The starting design is a 113-residue nanobody directed at a putative nickel-responsive regulator from Slackia, whose sequence here may cover only one domain. Nothing is measured in the lab: every structure, and every verdict on a mutation, is a computed prediction. Numbering runs sequentially along each chain and follows no antibody scheme.

Target sequence: MGQDLMRFSVAMPEDLLMDFDKLVATRGLAKNRSEVVRDLVRDALAEQSCDRPGEEVMGTLTIVFNHHTNDVREKLDSIQHDYLEQIVTSVHVHMDHELCMEVIILRGENDVVRTISNRIVGTKGVLHGNLSITSTGNNFLGLGSAGDTSGTGSHPHSHGGKPHVHVKPRSI

Starting nanobody: QVQLVESGGGLVQPGRSLRLSCAASGYTLRGKLSAWYRQAPGKQRELVASIITPRATEYADSVKGRFTISRDNGKNTVYLQMNSLKPEDTAVYYCNVRSGEYWGQGTQVTVSS

Backbone model:
Amino acid sequence: MGQDLMRFSVAMPEDLLMDFDKLVATRGLAKNRSEVVRDLVRDALAEQSCDRPGEEVMGTLTIVFNHHTNDVREKLDSIQHDYLEQIVTSVHVHMDHELCMEVIILRGENDVVRTISNRIVGTKGVLHGNLSITSTGNNFLGLGSAGDTSGTGSHPHSHGGKPHVHVKPRSI
Amino acid sequence: QVQLVESGGGLVQPGRSLRLSCAASGYTLRGKLSAWYRQAPGKQRELVASIITPRATEYADSVKGRFTISRDNGKNTVYLQMNSLKPEDTAVYYCNVRSGEYWGQGTQVTVSS
Repeated sequence: MGQDLMRFSVAMPEDLLMDFDKLVATRGLAKNRSEVVRDLVRDALAEQSCDRPGEEVMGTLTIVFNHHTNDVREKLDSIQHDYLEQIVTSVHVHMDHELCMEVIILRGENDVVRTISNRIVGTKGVLHGNLSITSTGNNFLGLGSAGDTSGTGSHPHSHGGKPHVHVKPRSI
Repeated sequence: QVQLVESGGGLVQPGRSLRLSCAASGYTLRGKLSAWYRQAPGKQRELVASIITPRATEYADSVKGRFTISRDNGKNTVYLQMNSLKPEDTAVYYCNVRSGEYWGQGTQVTVSS
């Protein structure tokens, strides 16, 4: 009934492996490399899953890319043209001679925003990206109010008829 | 209530064409992810095509070049144009929105000589 473990191997630069072992040590007692790798894979897969795919959200996607990579700017521009209604604006920052940071503001349903984000981050030349998602103005911290949920069922939820905002460390 | 009403299925000979329609009510399709899936007897439901914008479409390899997904935002309807139909395209075709949250009833497409 349980899952059998399968094995694979990973080659890593020495300095990256040393940093990874420091991370393993911070994950608590008796965690080994394999357990931490599994935890990281589960975390990454959970971030890709769409808990509420129809929720209207705003997204802030921060990317770092090497602007010397051939065609990266053209590819990023093409993606923005493909999604004109969902890409609200972007802010471009030159970090140094090689690297740029860009913050891209996205709007739409959760699954759409995540699809666009994944396509942007998967573009060759993009070194890393981080998507932060929050509810639209209608749902942000309850400003749009639970009252708008009556026509379509249980969109934003209230507890006992009194909406609350719960803020927890490392939440969500 | 979200309702998806599919139409356009039927029995056709190989090489012919069909156009499937999925009219949505209670849910605006513009700018949202819509998809066609199909399920043949004894097989799992599989993605056929999906659309977010006219420039952002995806297709299963088995239908590329033969099928075209499109949407009419004014009619709030998503279409699947199926050309050069083959017997292996025989399946129940389902309209889907919100990444599997809402499904139509399905429409049968049968391709046989």

All three binding loops of the nanobody reach the target. In CDR1, Y27 and K32 meet the target's strand residue E109, R30 pairs with E85, and L33 rests against D111. In CDR2, I52 lies on the target's Y83, V112 and T115, with A56 also against Y83, while T53 and R55 engage D82. In CDR3, R98 touches the target's loop residue G54 and S99 hydrogen-bonds to D111. Each step mutates the nanobody and is compared with the best design so far.

## Step 1: Y27G/G31L

The binder's Y27 lies against the target's E109 and hydrogen-bonds to it, while G31 only grazes Q86 and V112. With Y27G/G31L, the design is predicted to bind much worse and is set aside. No reliable bound arrangement emerges. Removing the ring may loosen CDR1, or leucine may crowd the space around position 31, but the two effects cannot be separated.

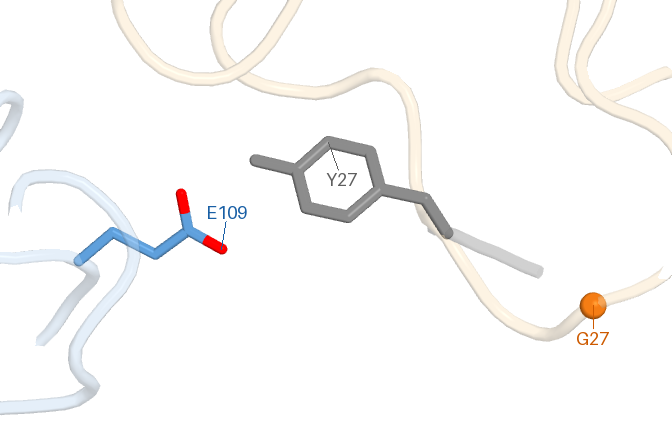
Y27G near the target's E109, laid onto the earlier design's pose, with the old side chain gray, the new one orange and target residues blue. In every panel, a dashed line is a polar contact in that particular model; the text follows the consensus of the predictions, so the two can differ.

## Step 2: R55N

R55N replaces a CDR2 arginine that leans on the target's helical D82 and forms a salt bridge with it. Predicted binding is reduced, so R55 stays. The variant cannot be placed on the target with confidence. Asparagine is short and neutral, and probably supplies neither the reach nor the charge that this aspartate calls for.

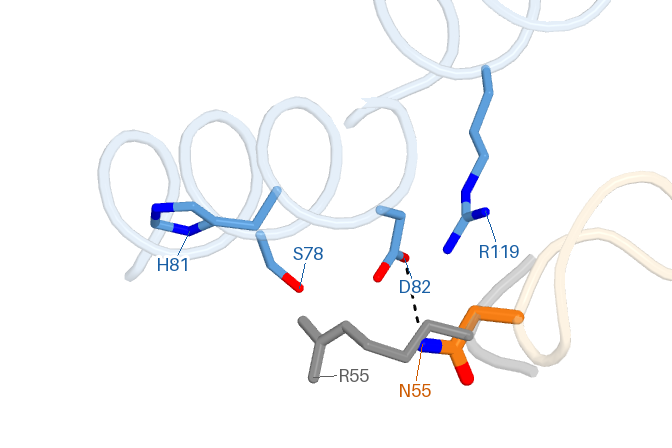
R55N with the target's S78, H81, D82 and R119.

## Step 3: R30G

R30G removes the CDR1 side chain that forms a salt bridge with the target's E85. Predicted binding is sharply reduced, and the mutation is dropped. The modelled complex becomes uncertain. Loss of the charge pair is a likely cause, although glycine may also make the loop more flexible.

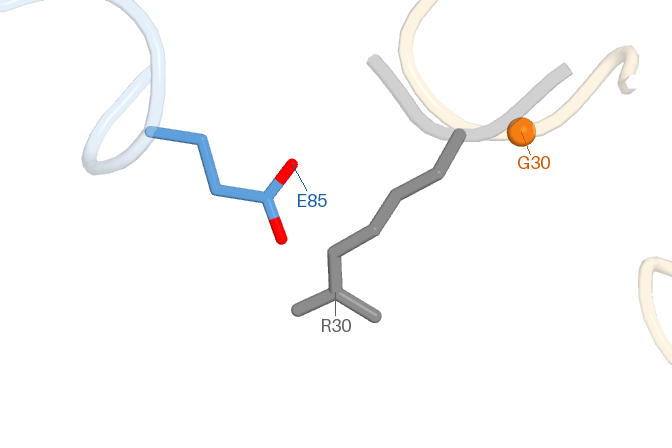
R30G with the target's E85.

## Step 4: R55K

R55K exchanges the arginine paired with the target's D82 for another positive residue. The variant is predicted to bind worse, and arginine is retained. Its position on the target is unresolved. Together with R55N, this suggests that charge alone is insufficient: arginine's flat guanidinium group can offer a carboxylate two hydrogen bonds and a broader surface than lysine's amine.

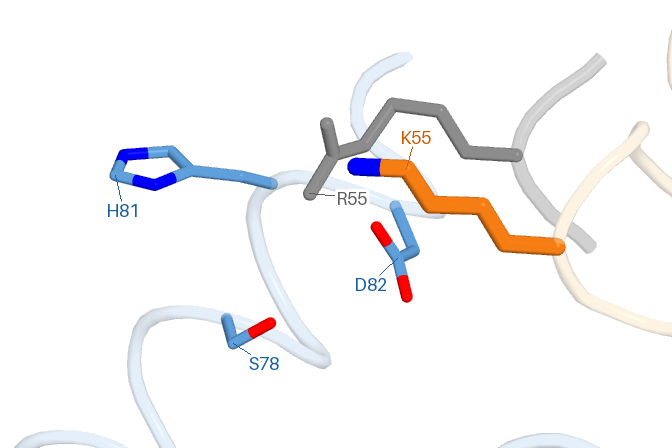
R55K with the target's S78, H81 and D82.

## Step 5: R30K/I52T

R30K/I52T alters both the binder's salt bridge to E85 and the isoleucine seated on the target's Y83, V112 and T115. Predicted binding is greatly reduced, and neither mutation is kept. There is no dependable model of the new contacts. Lysine changes the geometry of the charge pair, and threonine brings a smaller, polar side chain to a largely nonpolar patch. Either could be responsible.

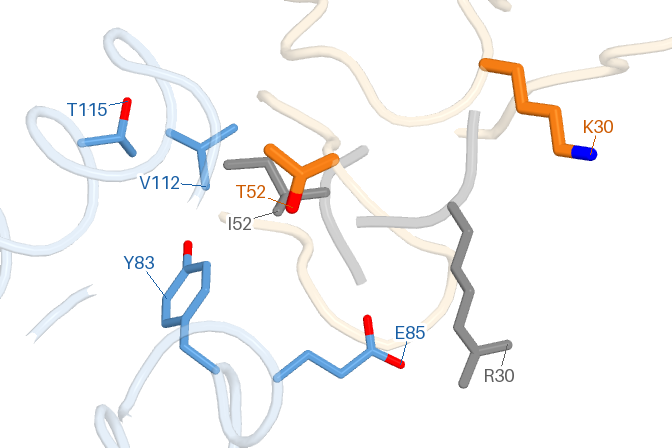
I52T and R30K with the target's Y83, E85, V112 and T115.

## Step 6: G31N/I52L

The binder's G31 sits at the fringe of the target's Q86 and V112, and I52 covers the patch around Y83. The G31N/I52L variant is predicted to bind far worse and is discarded. It finds no convincing placement. Leucine keeps the size and nonpolar character of isoleucine, so either the branching at position 52 matters, or position 31 tolerates a side chain poorly, or both.

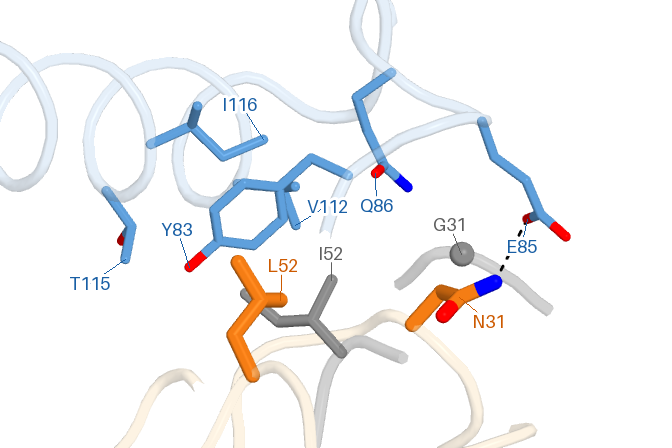
I52L and G31N with the target's Y83, E85, Q86, V112, T115 and I116.

## Step 7: R98K

R98K changes the CDR3 arginine that rests against the target's G54. Predicted binding is reduced, leaving R98 in place. The binding mode is no longer well defined. A lone contact with glycine does little to explain this, though arginine's greater reach may be useful near the target's acidic residues.

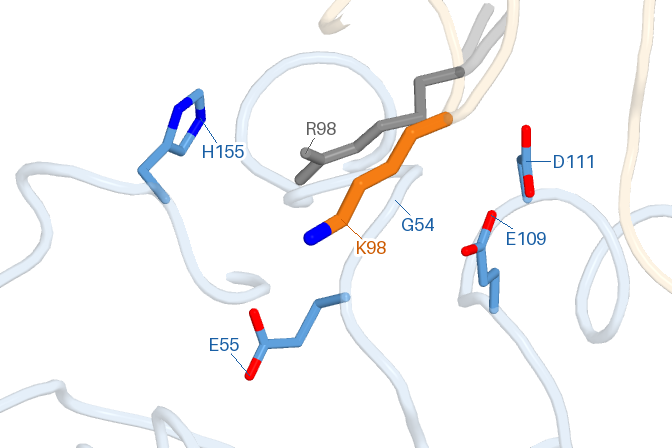
R98K with the target's G54, E55, E109, D111 and H155.

## Step 8: K32N

The binder's K32 lies along the target's E109 and forms a salt bridge with it. After K32N, the design is predicted to bind worse, so the starting design remains the best so far. The prediction does not settle on a bound structure. A shorter, uncharged amide presumably cannot replace lysine's attraction to the glutamate.

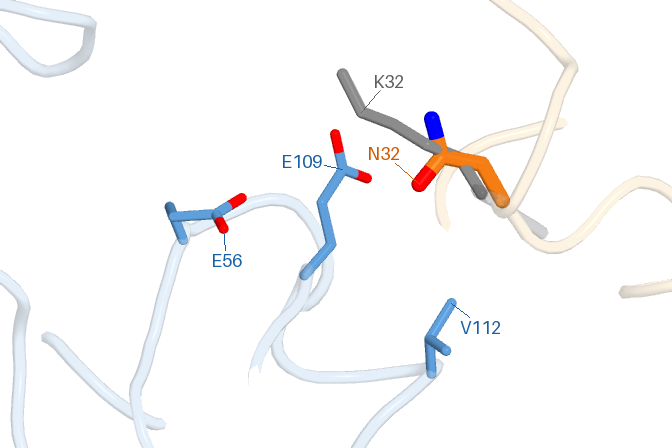
K32N with the target's E56, E109 and V112.

## Step 9: A56F

A56F puts an aromatic ring where a CDR2 methyl group touches the target's Y83. Predicted binding is strongly reduced, and the mutation is rejected. No trustworthy complex results. Although phenylalanine can stack with tyrosine, there is probably too little room here, and the ring may hold CDR2 away from the surface.

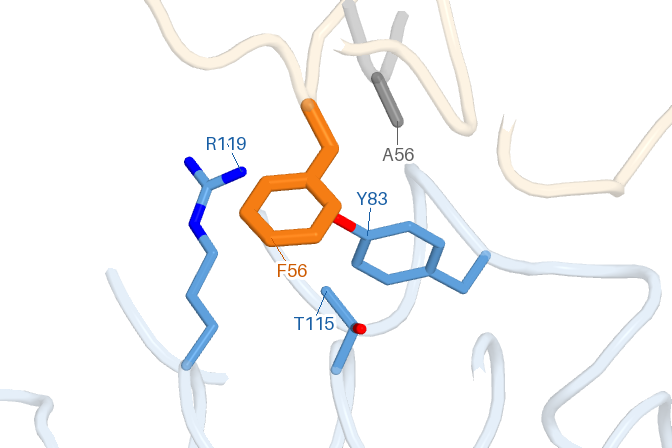
A56F with the target's Y83, T115 and R119.

## Step 10: Y27F/T28P

Y27F/T28P removes the hydroxyl from the tyrosine that hydrogen-bonds to the target's E109, and replaces a neighbouring threonine that has no consistent target contact. This variant is predicted to bind better and becomes the best design so far, with both mutations carried forward.

Neither F27 nor P28 holds a lasting contact with the target, so their contacts do not explain the gain. Proline may stiffen CDR1 while phenylalanine preserves the ring's support for the loop, but neither mutation is tested alone. The tyrosine's hydrogen bond appears dispensable in this setting. In the new model, the binder's R98 also forms a salt bridge with E109, and both R98 and E101 reach the target's P53.

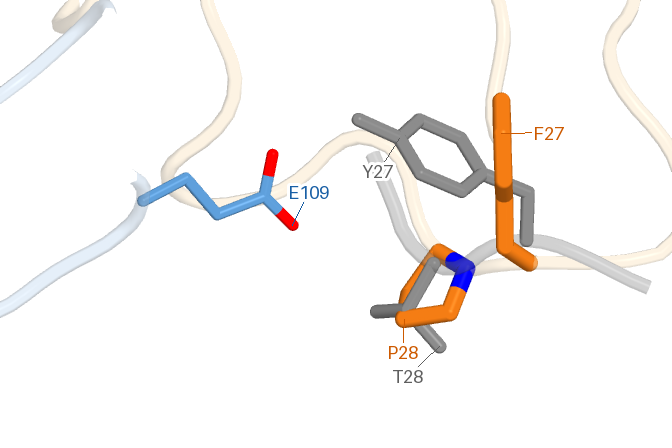
Y27F and T28P with the target's E109.

## Step 11: R98K/E101Y

In the best design so far, the binder's R98 touches the target's P53 and G54 and pairs with E109, while E101 lies against P53. With R98K/E101Y, predicted binding is heavily reduced, and both mutations are dropped. The docking is too uncertain to read. R98K was already unfavorable in the starting design and probably contributes here, but the share due to the bulkier tyrosine is unknown.

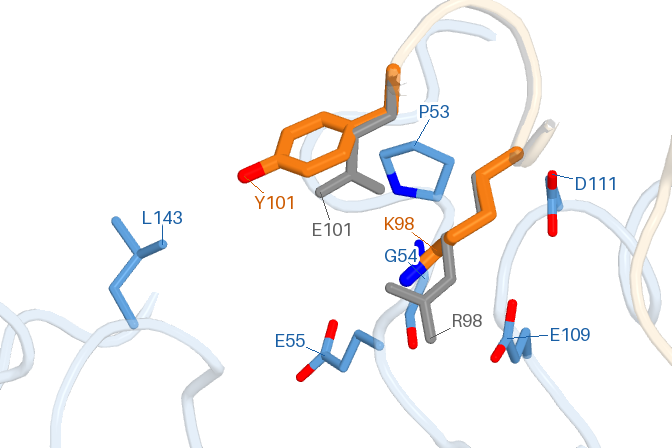
R98K and E101Y laid onto the earlier design's pose, with the target's P53, G54, E55, E109, D111 and L143.

## Step 12: R30W/S99R

The binder's R30 pairs with the target's E85, and S99 sits against D111, hydrogen-bonding through both side chain and backbone. R30W/S99R is predicted to bind much worse and is not adopted. The nanobody has no clear placement. Tryptophan cannot form the salt bridge, in line with the loss seen for R30G. Arginine at 99 complements D111 in charge but may be too long for such a close contact, a possibility this pair leaves untested.

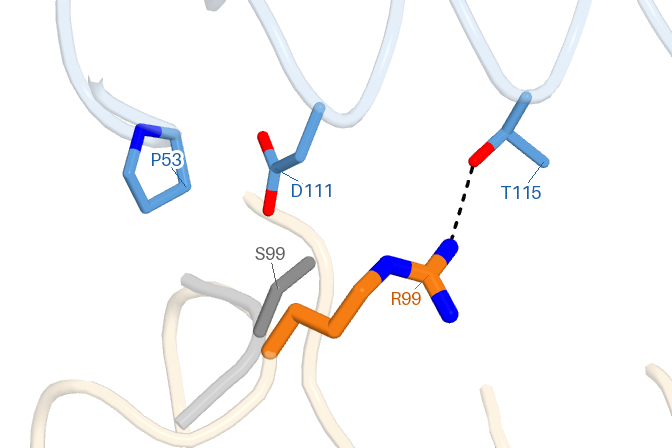
S99R with the target's P53, D111 and T115.

## Step 13: R30F/R55Q

R30F/R55Q replaces the two arginines that form salt bridges with the target's E85 and D82, respectively. Predicted binding is reduced by a wide margin, and both arginines stay. The model gives no credible complex. Neither replacement is charged, and single mutations at each position were already unfavorable, so both losses plausibly contribute.

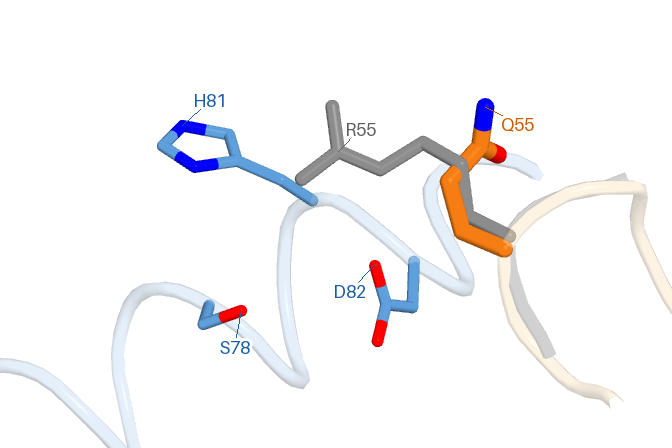
R55Q laid onto the earlier design's pose, with the target's S78, H81 and D82.

## Step 14: A56G

A56G removes the binder's methyl group that touches the target's Y83. Predicted binding is improved, and G56 joins F27 and P28 in the best design so far.

The glycine only brushes the target's D82, Y83 and R119, while the neighbouring binder residue R55 gains a contact with H81. Less bulk, or glycine's greater backbone freedom, may let CDR2 settle more comfortably against the target. That reading also fits the large predicted loss with A56F.

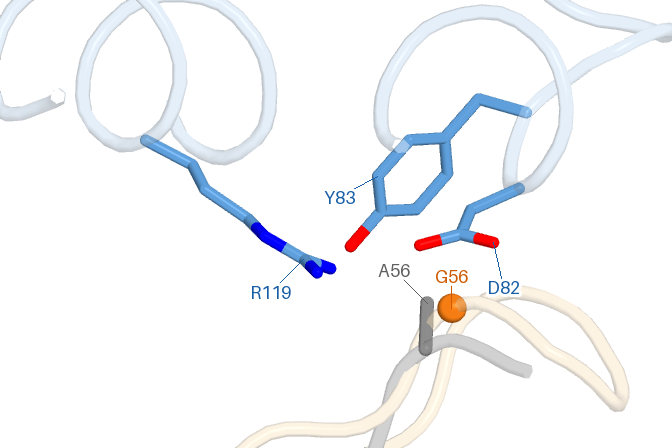
A56G with the target's D82, Y83 and R119.

## Step 15: I52S/E58D

The binder's I52 still covers the target's Y83, V112 and T115, and E58 now rests against R119. The I52S/E58D variant is predicted to bind far worse and is set aside. Its interface cannot be modelled reliably. Serine gives up most of the nonpolar surface, and aspartate may fall short of R119, but the individual costs are unknown.

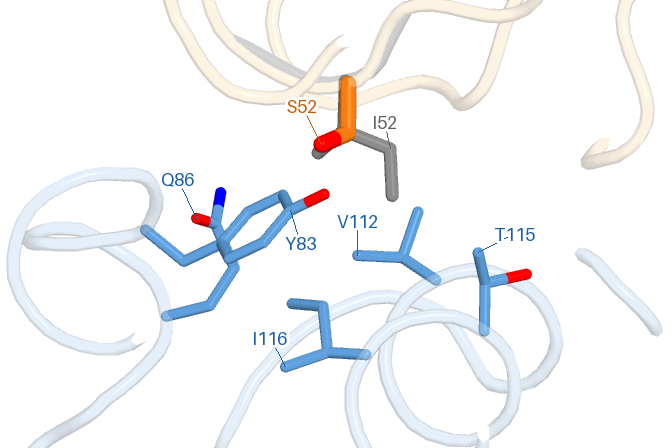
I52S laid onto the earlier design's pose, with the target's Y83, Q86, V112, T115 and I116.

## Step 16: T53N

T53N changes the CDR2 threonine that hydrogen-bonds to the backbone of the target's D82. Predicted binding is essentially unchanged, and T53 is retained. Asparagine preserves that bond and adds another to the target's Q86. Elsewhere, the binder's R55 loses its contact with H81 and R98 loses its contact with P53. These changes may offset one another, so an extra hydrogen bond need not bring a net gain.

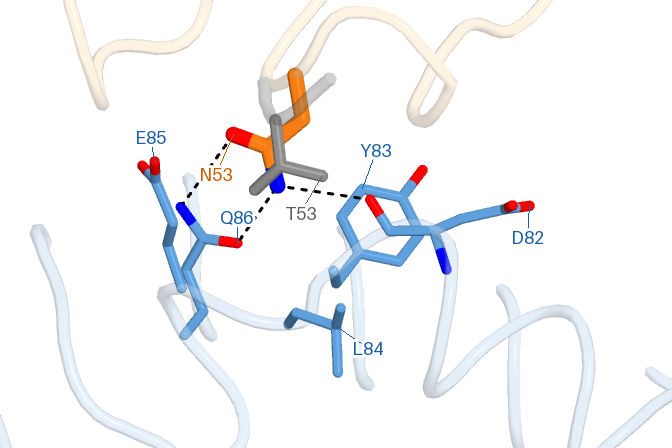
T53N with the target's D82, Y83, L84, E85 and Q86.

## Step 17: I52W

I52W enlarges the binder residue lying on the target's Y83, V112 and T115. Predicted binding is severely reduced, and isoleucine stays. No well-supported bound structure is found. Tryptophan is also hydrophobic, so its bulk or shape is the likely problem. The paired mutations involving threonine, leucine and serine are consistent with a close fit for isoleucine, though only this step isolates the position.

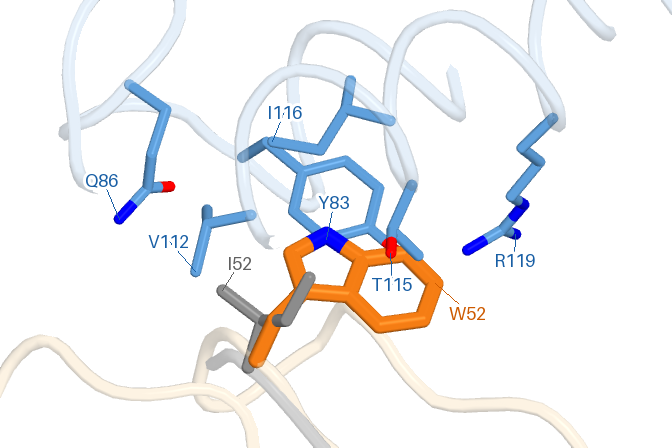
I52W laid onto the earlier design's pose, with the target's Y83, Q86, V112, T115, I116 and R119.

## The final design and what the target favors

The best design overall is Y27F/T28P/A56G. It is predicted to bind far better than the starting nanobody, with moderate confidence in the modelled interface.

Final nanobody: QVQLVESGGGLVQPGRSLRLSCAASGFPLRGKLSAWYRQAPGKQRELVASIITPRGTEYADSVKGRFTISRDNGKNTVYLQMNSLKPEDTAVYYCNVRSGEYWGQGTQVTVSS

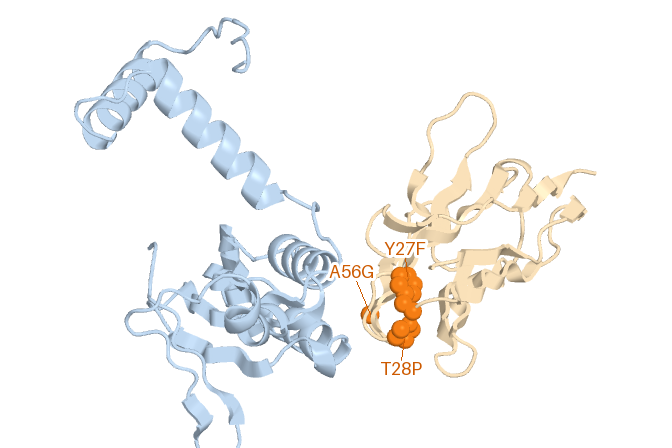
The whole final complex, with the target pale blue, the binder pale orange and the side chains that differ from the start shown as orange spheres.

The predictions favor long, positive side chains facing the target's acidic residues: binder R30 at E85, R55 at D82, and K32 and R98 at E109. Neutral replacements at 30, 32 and 55 are unfavorable, and even lysine falls short of arginine at 55 and 98. The target's Y83, V112 and T115 appear to suit a medium-sized nonpolar residue, with I52 the best option tried.

Position 53 accepts threonine or asparagine as a hydrogen-bond partner for the target's D82 backbone. Binder L33 and S99 at D111, E58 at R119 and E101 at P53 complete the interface, although none is tested alone. The predicted gains come from residues with little direct contact: F27 and P28 together in CDR1, and glycine at 56. The predictions therefore favor keeping the salt bridges, adjusting the loops around them, and avoiding large aromatic side chains at 52 and 56.